# A minibinder against an Aerococcus DUF4065 domain-containing protein

Target, a DUF4065 domain-containing protein from Aerococcus (possibly one domain of it): MSMEEFASHVLSRAYKKEINITNLQLQKVMYYALKESVLENPALENIAKEIYTEPFQVWRYGPVVPEIYSKFSGFGASSLPTILYKEYDEYKDFNPKIDYLLEQNPFDLVNRSHQEDFWQKNPLNTNYSLEDVING

Starting binder, 65 residues: NRPMTKIEKLRKQMEVVKEKHPEVMALLNEKTEDTPENIAAVKALLEEKFGDDGMMLDTALSYLQ

The two are predicted to dock like this:
Amino acid sequence: MSMEEFASHVLSRAYKKEINITNLQLQKVMYYALKESVLENPALENIAKEIYTEPFQVWRYGPVVPEIYSKFSGFGASSLPTILYKEYDEYKDFNPKIDYLLEQNPFDLVNRSHQEDFWQKNPLNTNYSLEDVING
Amino acid sequence: NRPMTKIEKLRKQMEVVKEKHPEVMALLNEKTEDTPENIAAVKALLEEKFGDDGMMLDTALSYLQ
């Protein structure tokens, strides 16, 4: 399990929903899907620990996984190539939050992340632990 | 009954950040039709305001594609 697989799973859900998705939106959907799924169902924390192989960092426009950002930085304003990615059955319990978040306004998700205590109190490039994602 | 223009869609999405970006919102409220001139003006202002960190810029520009 990995953050790269989780990103692939999110992109595959966007493909199935016929939603155009940018790098910023991918970062925020990954972040809130982990946070909100674990808060709603604490049993998912063990799976989330296995997923969390690369940390989110504090960036200007909210939490970002730098390696995932770099993978997609060349697409600019263009939609990410969601048809190329696959779902993972291991992540299906995150689908309710992923599917909901894919329909949300990405600028609102940025605003929400800016209101979180961890983002406000830590300098740029600080790593989030999984506990900081869930509780910060 | 008409579909929203690309500029109208962007304005709707950016409403949640209007207090942070008053010049952008002013232009989006003034220019509502997807003429080439309006699209170019909106893109130029977005590039001016968001040019240093590309993810916000890219997401805003994605509505004008």

The site on the target includes a hydrophobic patch of Leu24, Pro106, Phe107 and Val110, bordered by polar Thr22, Asn105 and Asn111. Loops carrying Tyr61 and Ala77 extend it. The binder meets this surface mainly with helix 4, the end of helix 1 and the loop after helix 1. All structures and effects described here are computed predictions, not measurements.

## Helices 1 and 4 around target Phe107

The first candidate has phenylalanine in place of Thr59, a helix 4 residue that hydrogen-bonds to target Thr22 and rests against Leu24, Pro106 and Phe107. Once it is introduced, the predicted interaction weakens sharply, and no reliable binding arrangement emerges. The ring cannot make threonine's hydrogen bond and may be too bulky for these surroundings.

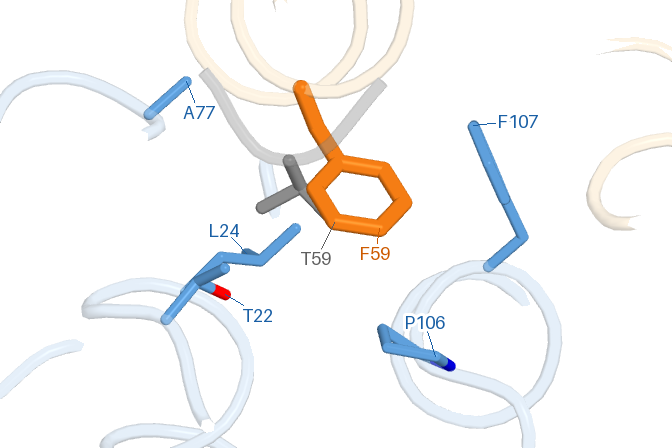
Phenylalanine (orange) in place of Thr59 (gray), with target Thr22, Leu24, Ala77, Pro106 and Phe107 in blue. In every panel, a dashed line is a polar contact in that particular model; the description keeps to bonds found in a majority of the models.

Tryptophan in place of Gln13 alters a helix 1 residue that touches target Phe107 and Asn105, bonding to the latter through both backbone and side chain. The substitution severely impairs predicted binding. The modelled complex is uncertain, but the large, rigid indole may lack room.

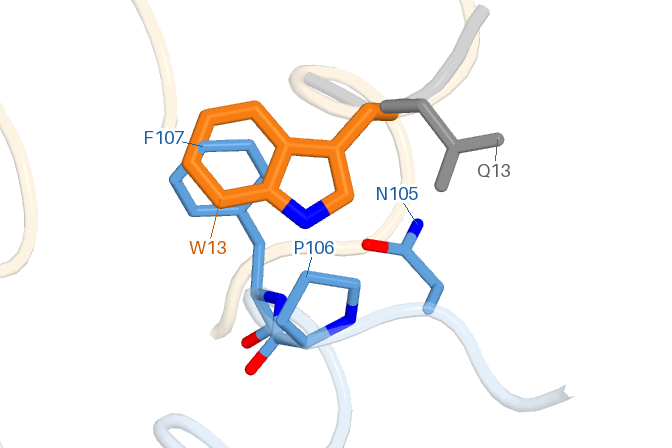
Tryptophan in place of Gln13, overlaid on the earlier pose, with target Asn105, Pro106 and Phe107.

Valine in place of the same Gln13 comes with leucine in place of Ala60, which grazes target Phe107 from helix 4. In this mutant, predicted binding is greatly diminished. With no dependable structure, and two changes at once, the cause remains open.

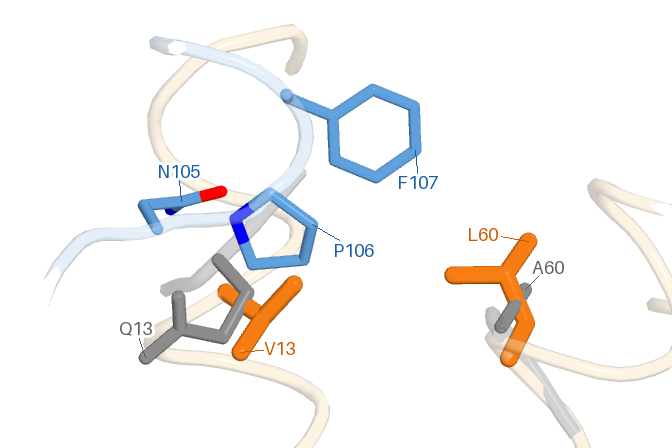
Valine in place of Gln13 and leucine in place of Ala60, with target Asn105, Pro106 and Phe107.

Valine in place of Gln13 is next paired with tyrosine in place of His21, a loop residue with no stable target contact. If both are made, the binder is expected to bind better, and this becomes the working design. Val13 loses the side-chain hydrogen bond but keeps the backbone bond to target Asn105 and the packing against Asn105 and Phe107. Tyr21 makes no lasting contact. Binder Asp53 gains a salt bridge to target Arg60, while binder Lys20 loses its bond to target Asn111. Neither substitution can be credited alone.

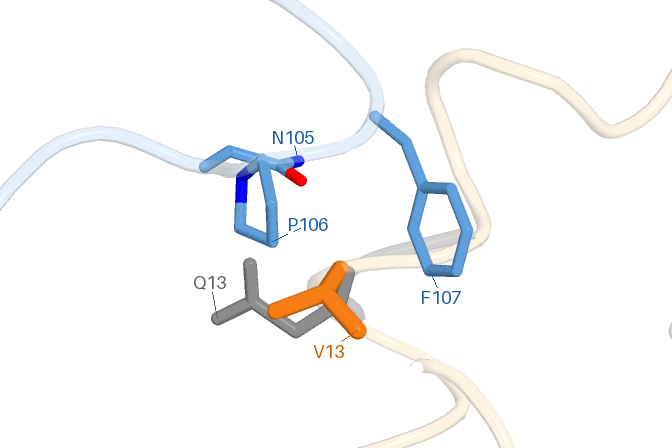
Valine in place of Gln13, with target Asn105, Pro106 and Phe107.

Phenylalanine in place of Thr59 is now tried on this design, again removing the hydroxyl that bonds to target Thr22. For this binder, it strongly hinders predicted binding. The ring lies against target Leu24, Pro106 and Phe107, which threonine already reaches, so it may add too little to repay the lost bond.

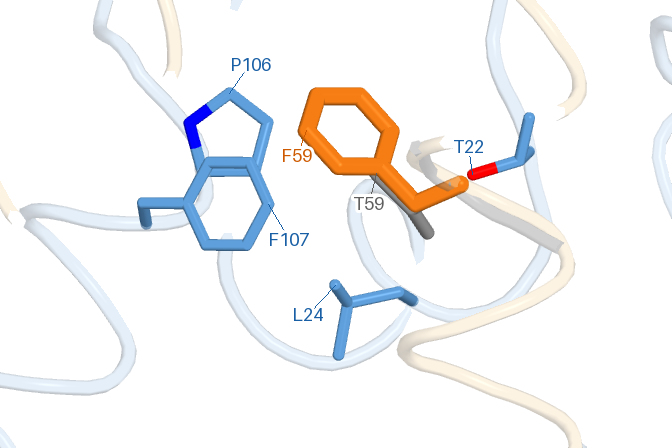
Phenylalanine in place of Thr59, with target Thr22, Leu24, Pro106 and Phe107.

## The loop beside target Asn111 and the face of helix 4

Aspartate in place of Lys20 reverses the charge of a loop residue that now only brushes target Asn111 and His114. Once it is introduced, the modelled interaction strengthens, and Asp20 joins the working design. It has no persistent contact with the target, so the contacts do not explain the gain.

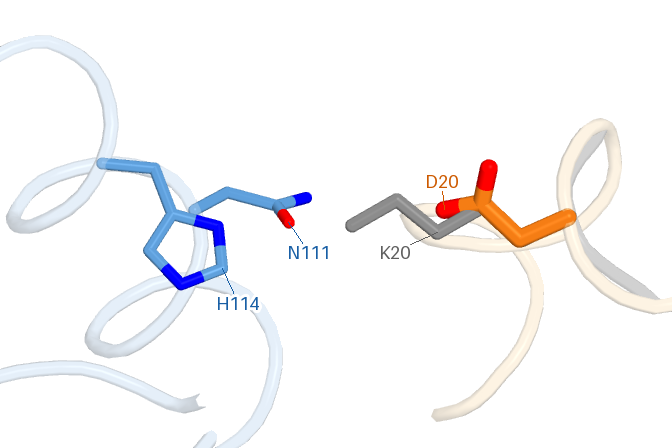
Aspartate in place of Lys20, with target Asn111 and His114.

One candidate combines histidine in place of Lys12, methionine in place of Thr59 and valine in place of Leu61. Thr59 bonds to target Thr22, while Lys12 (helix 1) and Leu61 (helix 4) lightly touch target Asn105 and Ala77, respectively. Together the substitutions impair predicted binding. His12 makes no stable contact, Val61 meets target Ala77, and Met59 keeps threonine's hydrophobic partners. Two lost hydrogen bonds may account for the decline: the one to target Thr22 and the backbone bond between binder Val16 and target Asn111.

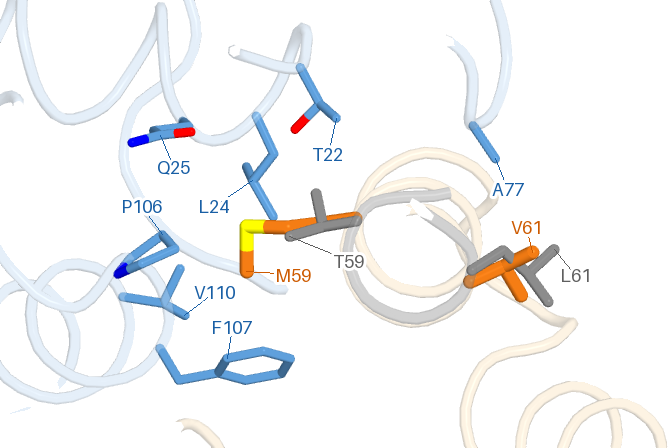
Methionine in place of Thr59 and valine in place of Leu61, with target residues including Thr22, Leu24, Ala77 and Phe107.

Phenylalanine in place of Thr59, the partner of target Thr22, returns with Asp20 present. The mutant's computed binding is much diminished. As before, the ring meets target Leu24, Pro106 and Phe107 without replacing the hydrogen bond.

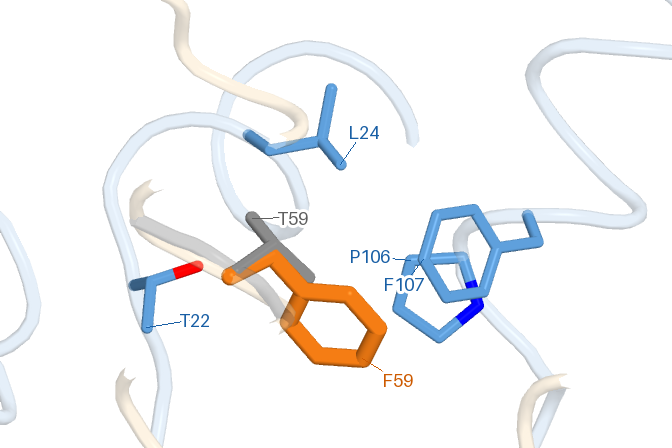
Phenylalanine in place of Thr59, beside target Thr22, Leu24, Pro106 and Phe107.

Alanine in place of Val17 trims a loop residue that skims target Phe107 and Asn111. If this is done, the binder is predicted to bind worse. Ala17 retains only a faint contact with Asn111, suggesting that valine gives Phe107 some useful cover in this design.

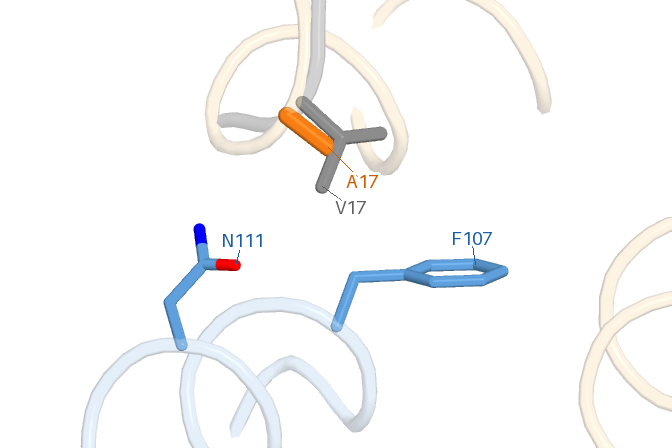
Alanine in place of Val17, with target Phe107 and Asn111.

Helix 4 next takes tyrosine in place of Asp58, valine in place of Thr59 and phenylalanine in place of Ser62. Alongside Thr59's bond to target Thr22, Asp58 contacts target Gly76 and Ala77, and Ser62 also meets Ala77. For this binder, the set greatly hinders modelled binding, leaving its placement uncertain. Two aromatic rings may crowd the target loop, and valine lacks threonine's hydroxyl, but these effects cannot be separated.

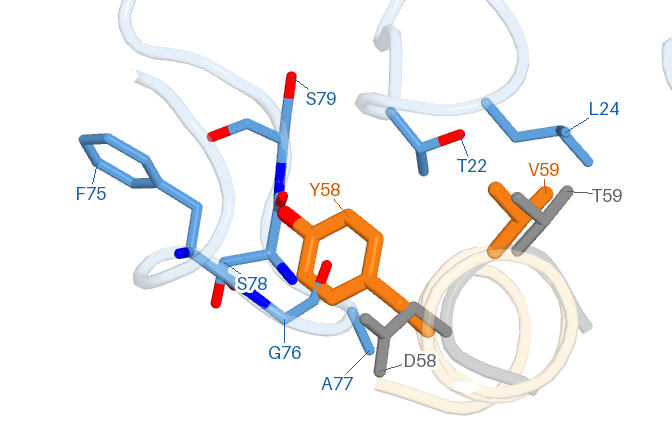
Valine in place of Thr59 and tyrosine in place of Asp58, overlaid on the earlier pose, with target residues including Thr22, Leu24, Gly76 and Ala77.

Phenylalanine in place of Thr59 and leucine in place of Ala60 enlarge two neighbors that face target Phe107. Once both are introduced, the predicted interaction weakens drastically. No trustworthy complex results, perhaps because the added bulk does not fit among the existing side chains.

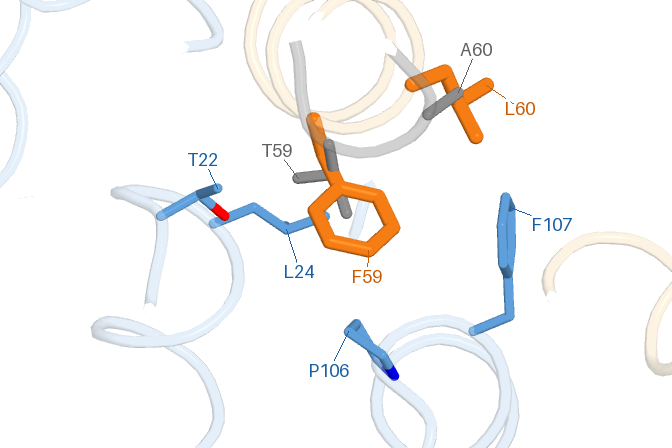
Phenylalanine in place of Thr59 and leucine in place of Ala60, with target Thr22, Leu24, Pro106 and Phe107.

## The flank around target Tyr61

Asparagine in place of Asp53 neutralizes a loop residue that leans on target Tyr61. The substitution hardly moves predicted binding and is not kept. Asn53 has no steady partner, which suggests that neither this contact nor the charge is essential.

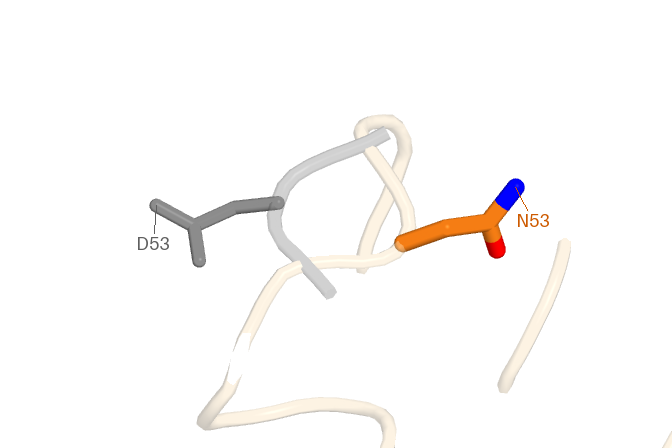
Asparagine in place of Asp53, with the old binder overlaid on the new pose and no target residue near enough to draw.

Another candidate has arginine in place of Val16, serine in place of Met55 and leucine in place of Met56. Loop residue Val16 contacts target Phe107, Asp108 and Asn111. On helix 4, Met55 covers target Leu24, Trp59 and Tyr69, and Met56 covers target Tyr61, Phe107 and Val110. This mutant's predicted binding is severely diminished, with no well-defined arrangement. Making two hydrophobic contact residues polar is a plausible cause, though none of the three changes is tested alone.

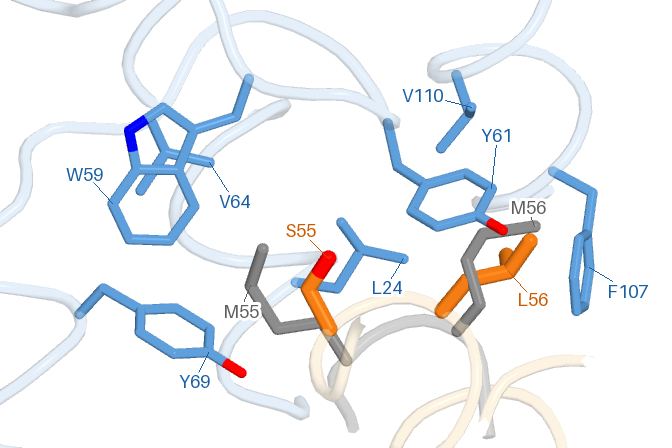
Serine in place of Met55 and leucine in place of Met56, with target residues including Leu24, Trp59, Tyr61, Tyr69 and Phe107.

Leucine in place of Tyr21 removes a ring at the edge of contact with target Tyr61. If it is made, the binder is expected to bind worse. Leu21 has no stable contact, so tyrosine's reach may matter, although so light a touch is a thin explanation.

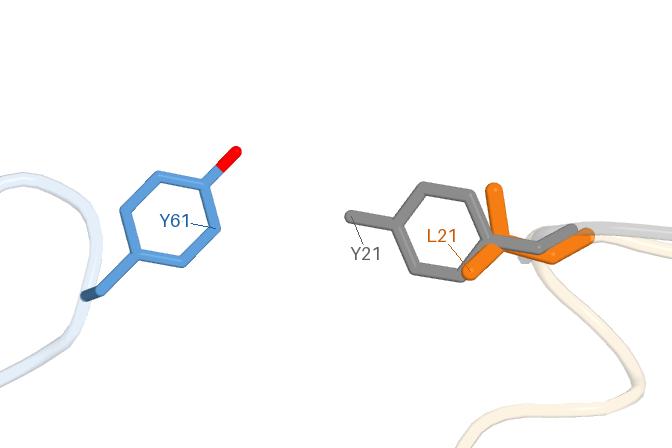
Leucine in place of Tyr21, with target Tyr61.

## Target Leu24 and the Asn105 to Phe107 segment

Alanine in place of Val17, phenylalanine in place of Thr59 and leucine in place of Ala60 now come together. All three old residues border target Phe107, and Thr59 also bonds to target Thr22. For this binder, the combination helps predicted binding and becomes the working design.

Phe59 sits on target Leu24 and Pro106, while binder Ala17, Tyr21 and Leu60 gather around target Phe107. Binder Phe50 reaches target Tyr61, and Val13 gives up its packing. Ala17 is the only difference from the much poorer Phe59 and Leu60 pair, so the smaller residue probably makes room for the larger ones. Alone, the same trimming may simply leave a gap.

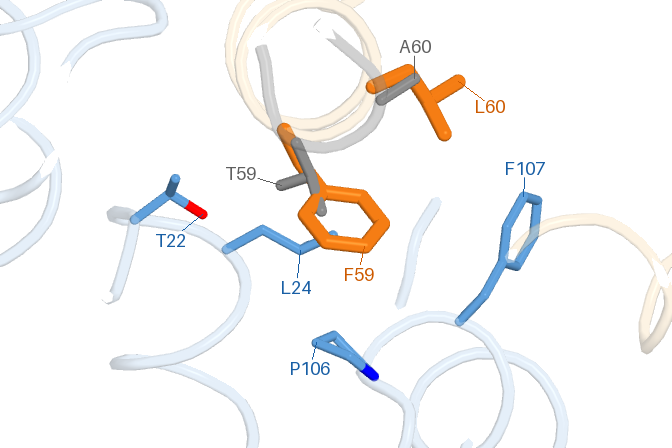
Phenylalanine in place of Thr59 and leucine in place of Ala60, beside target Thr22, Leu24, Pro106 and Phe107.

Tyrosine in place of Val13 changes a residue that now holds target Asn105 only by a backbone hydrogen bond. Once it is introduced, the computed interaction weakens greatly. Tyr13 keeps that bond and lies against Asn105, but binder Met55 and Met56 lose target Gln27 and Val110, respectively. As with tryptophan, a large ring here may disturb how the binder seats.

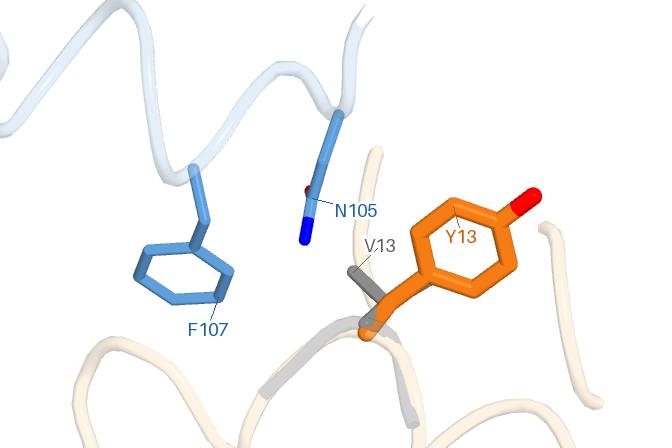
Tyrosine in place of Val13, with target Asn105 and Phe107.

Methionine in place of Phe59 exchanges the ring on target Leu24 and Pro106 for a flexible chain. This heavily impairs predicted binding. Met59 touches both residues and target Phe107, and binder Asp52 gains a salt bridge to target Arg60. However, binder Phe50 loses target Tyr61, and Met55 loses target Asn23 and Gln27. In this setting the rigid ring may support the wider fit.

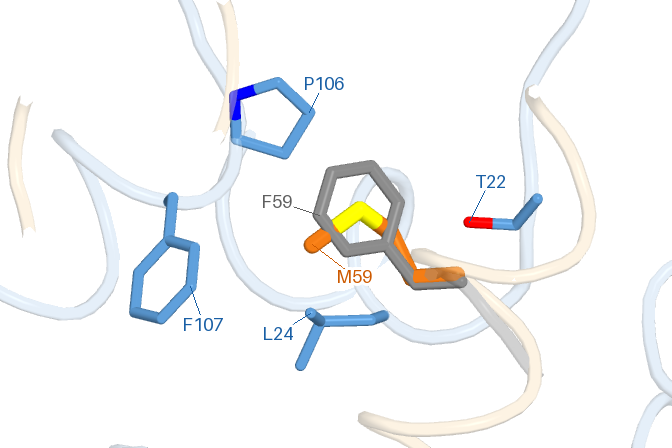
Methionine in place of Phe59, with target Thr22, Leu24, Pro106 and Phe107.

## The whole interface

The best design carries Val13, Ala17, Asp20, Tyr21, Phe59 and Leu60, and is predicted to bind far better than the starting binder.

Its sequence: NRPMTKIEKLRKVMEVAKEDYPEVMALLNEKTEDTPENIAAVKALLEEKFGDDGMMLDFLLSYLQ

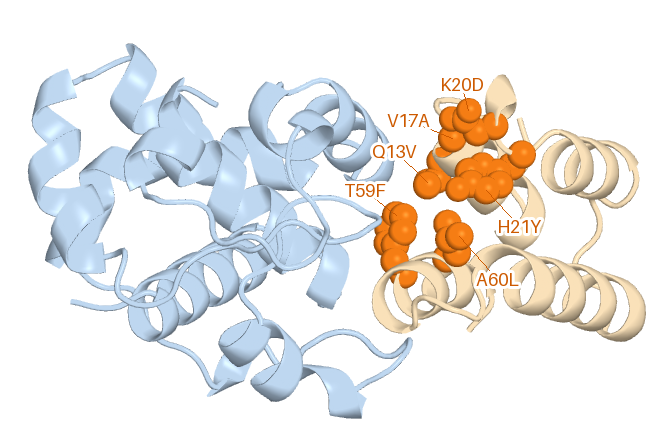
The final complex, with the target pale blue, the binder pale orange and side chains that differ from the start as orange spheres.

The predictions favor a closely fitted hydrophobic surround for target Phe107, formed by binder Met14, Val16, Ala17, Tyr21, Met56 and Leu60. Binder Met55 extends the nonpolar surface over target Leu24, Val64 and Tyr69, and backbone hydrogen bonds link binder positions 13 and 16 to target Asn105 and Asn111.

Binder position 59 depends on its neighbors: threonine is favored with Val17 and Ala60, and phenylalanine succeeds only in the combination with Ala17 and Leu60. The predictions also prefer compact valine at 13, tyrosine over leucine at 21 and aspartate over lysine at 20. They disfavor large aromatics at 13, methionine at 59 and added bulk on helix 4 while Val17 remains. On weaker evidence, they also argue against polar residues at 16 and 55.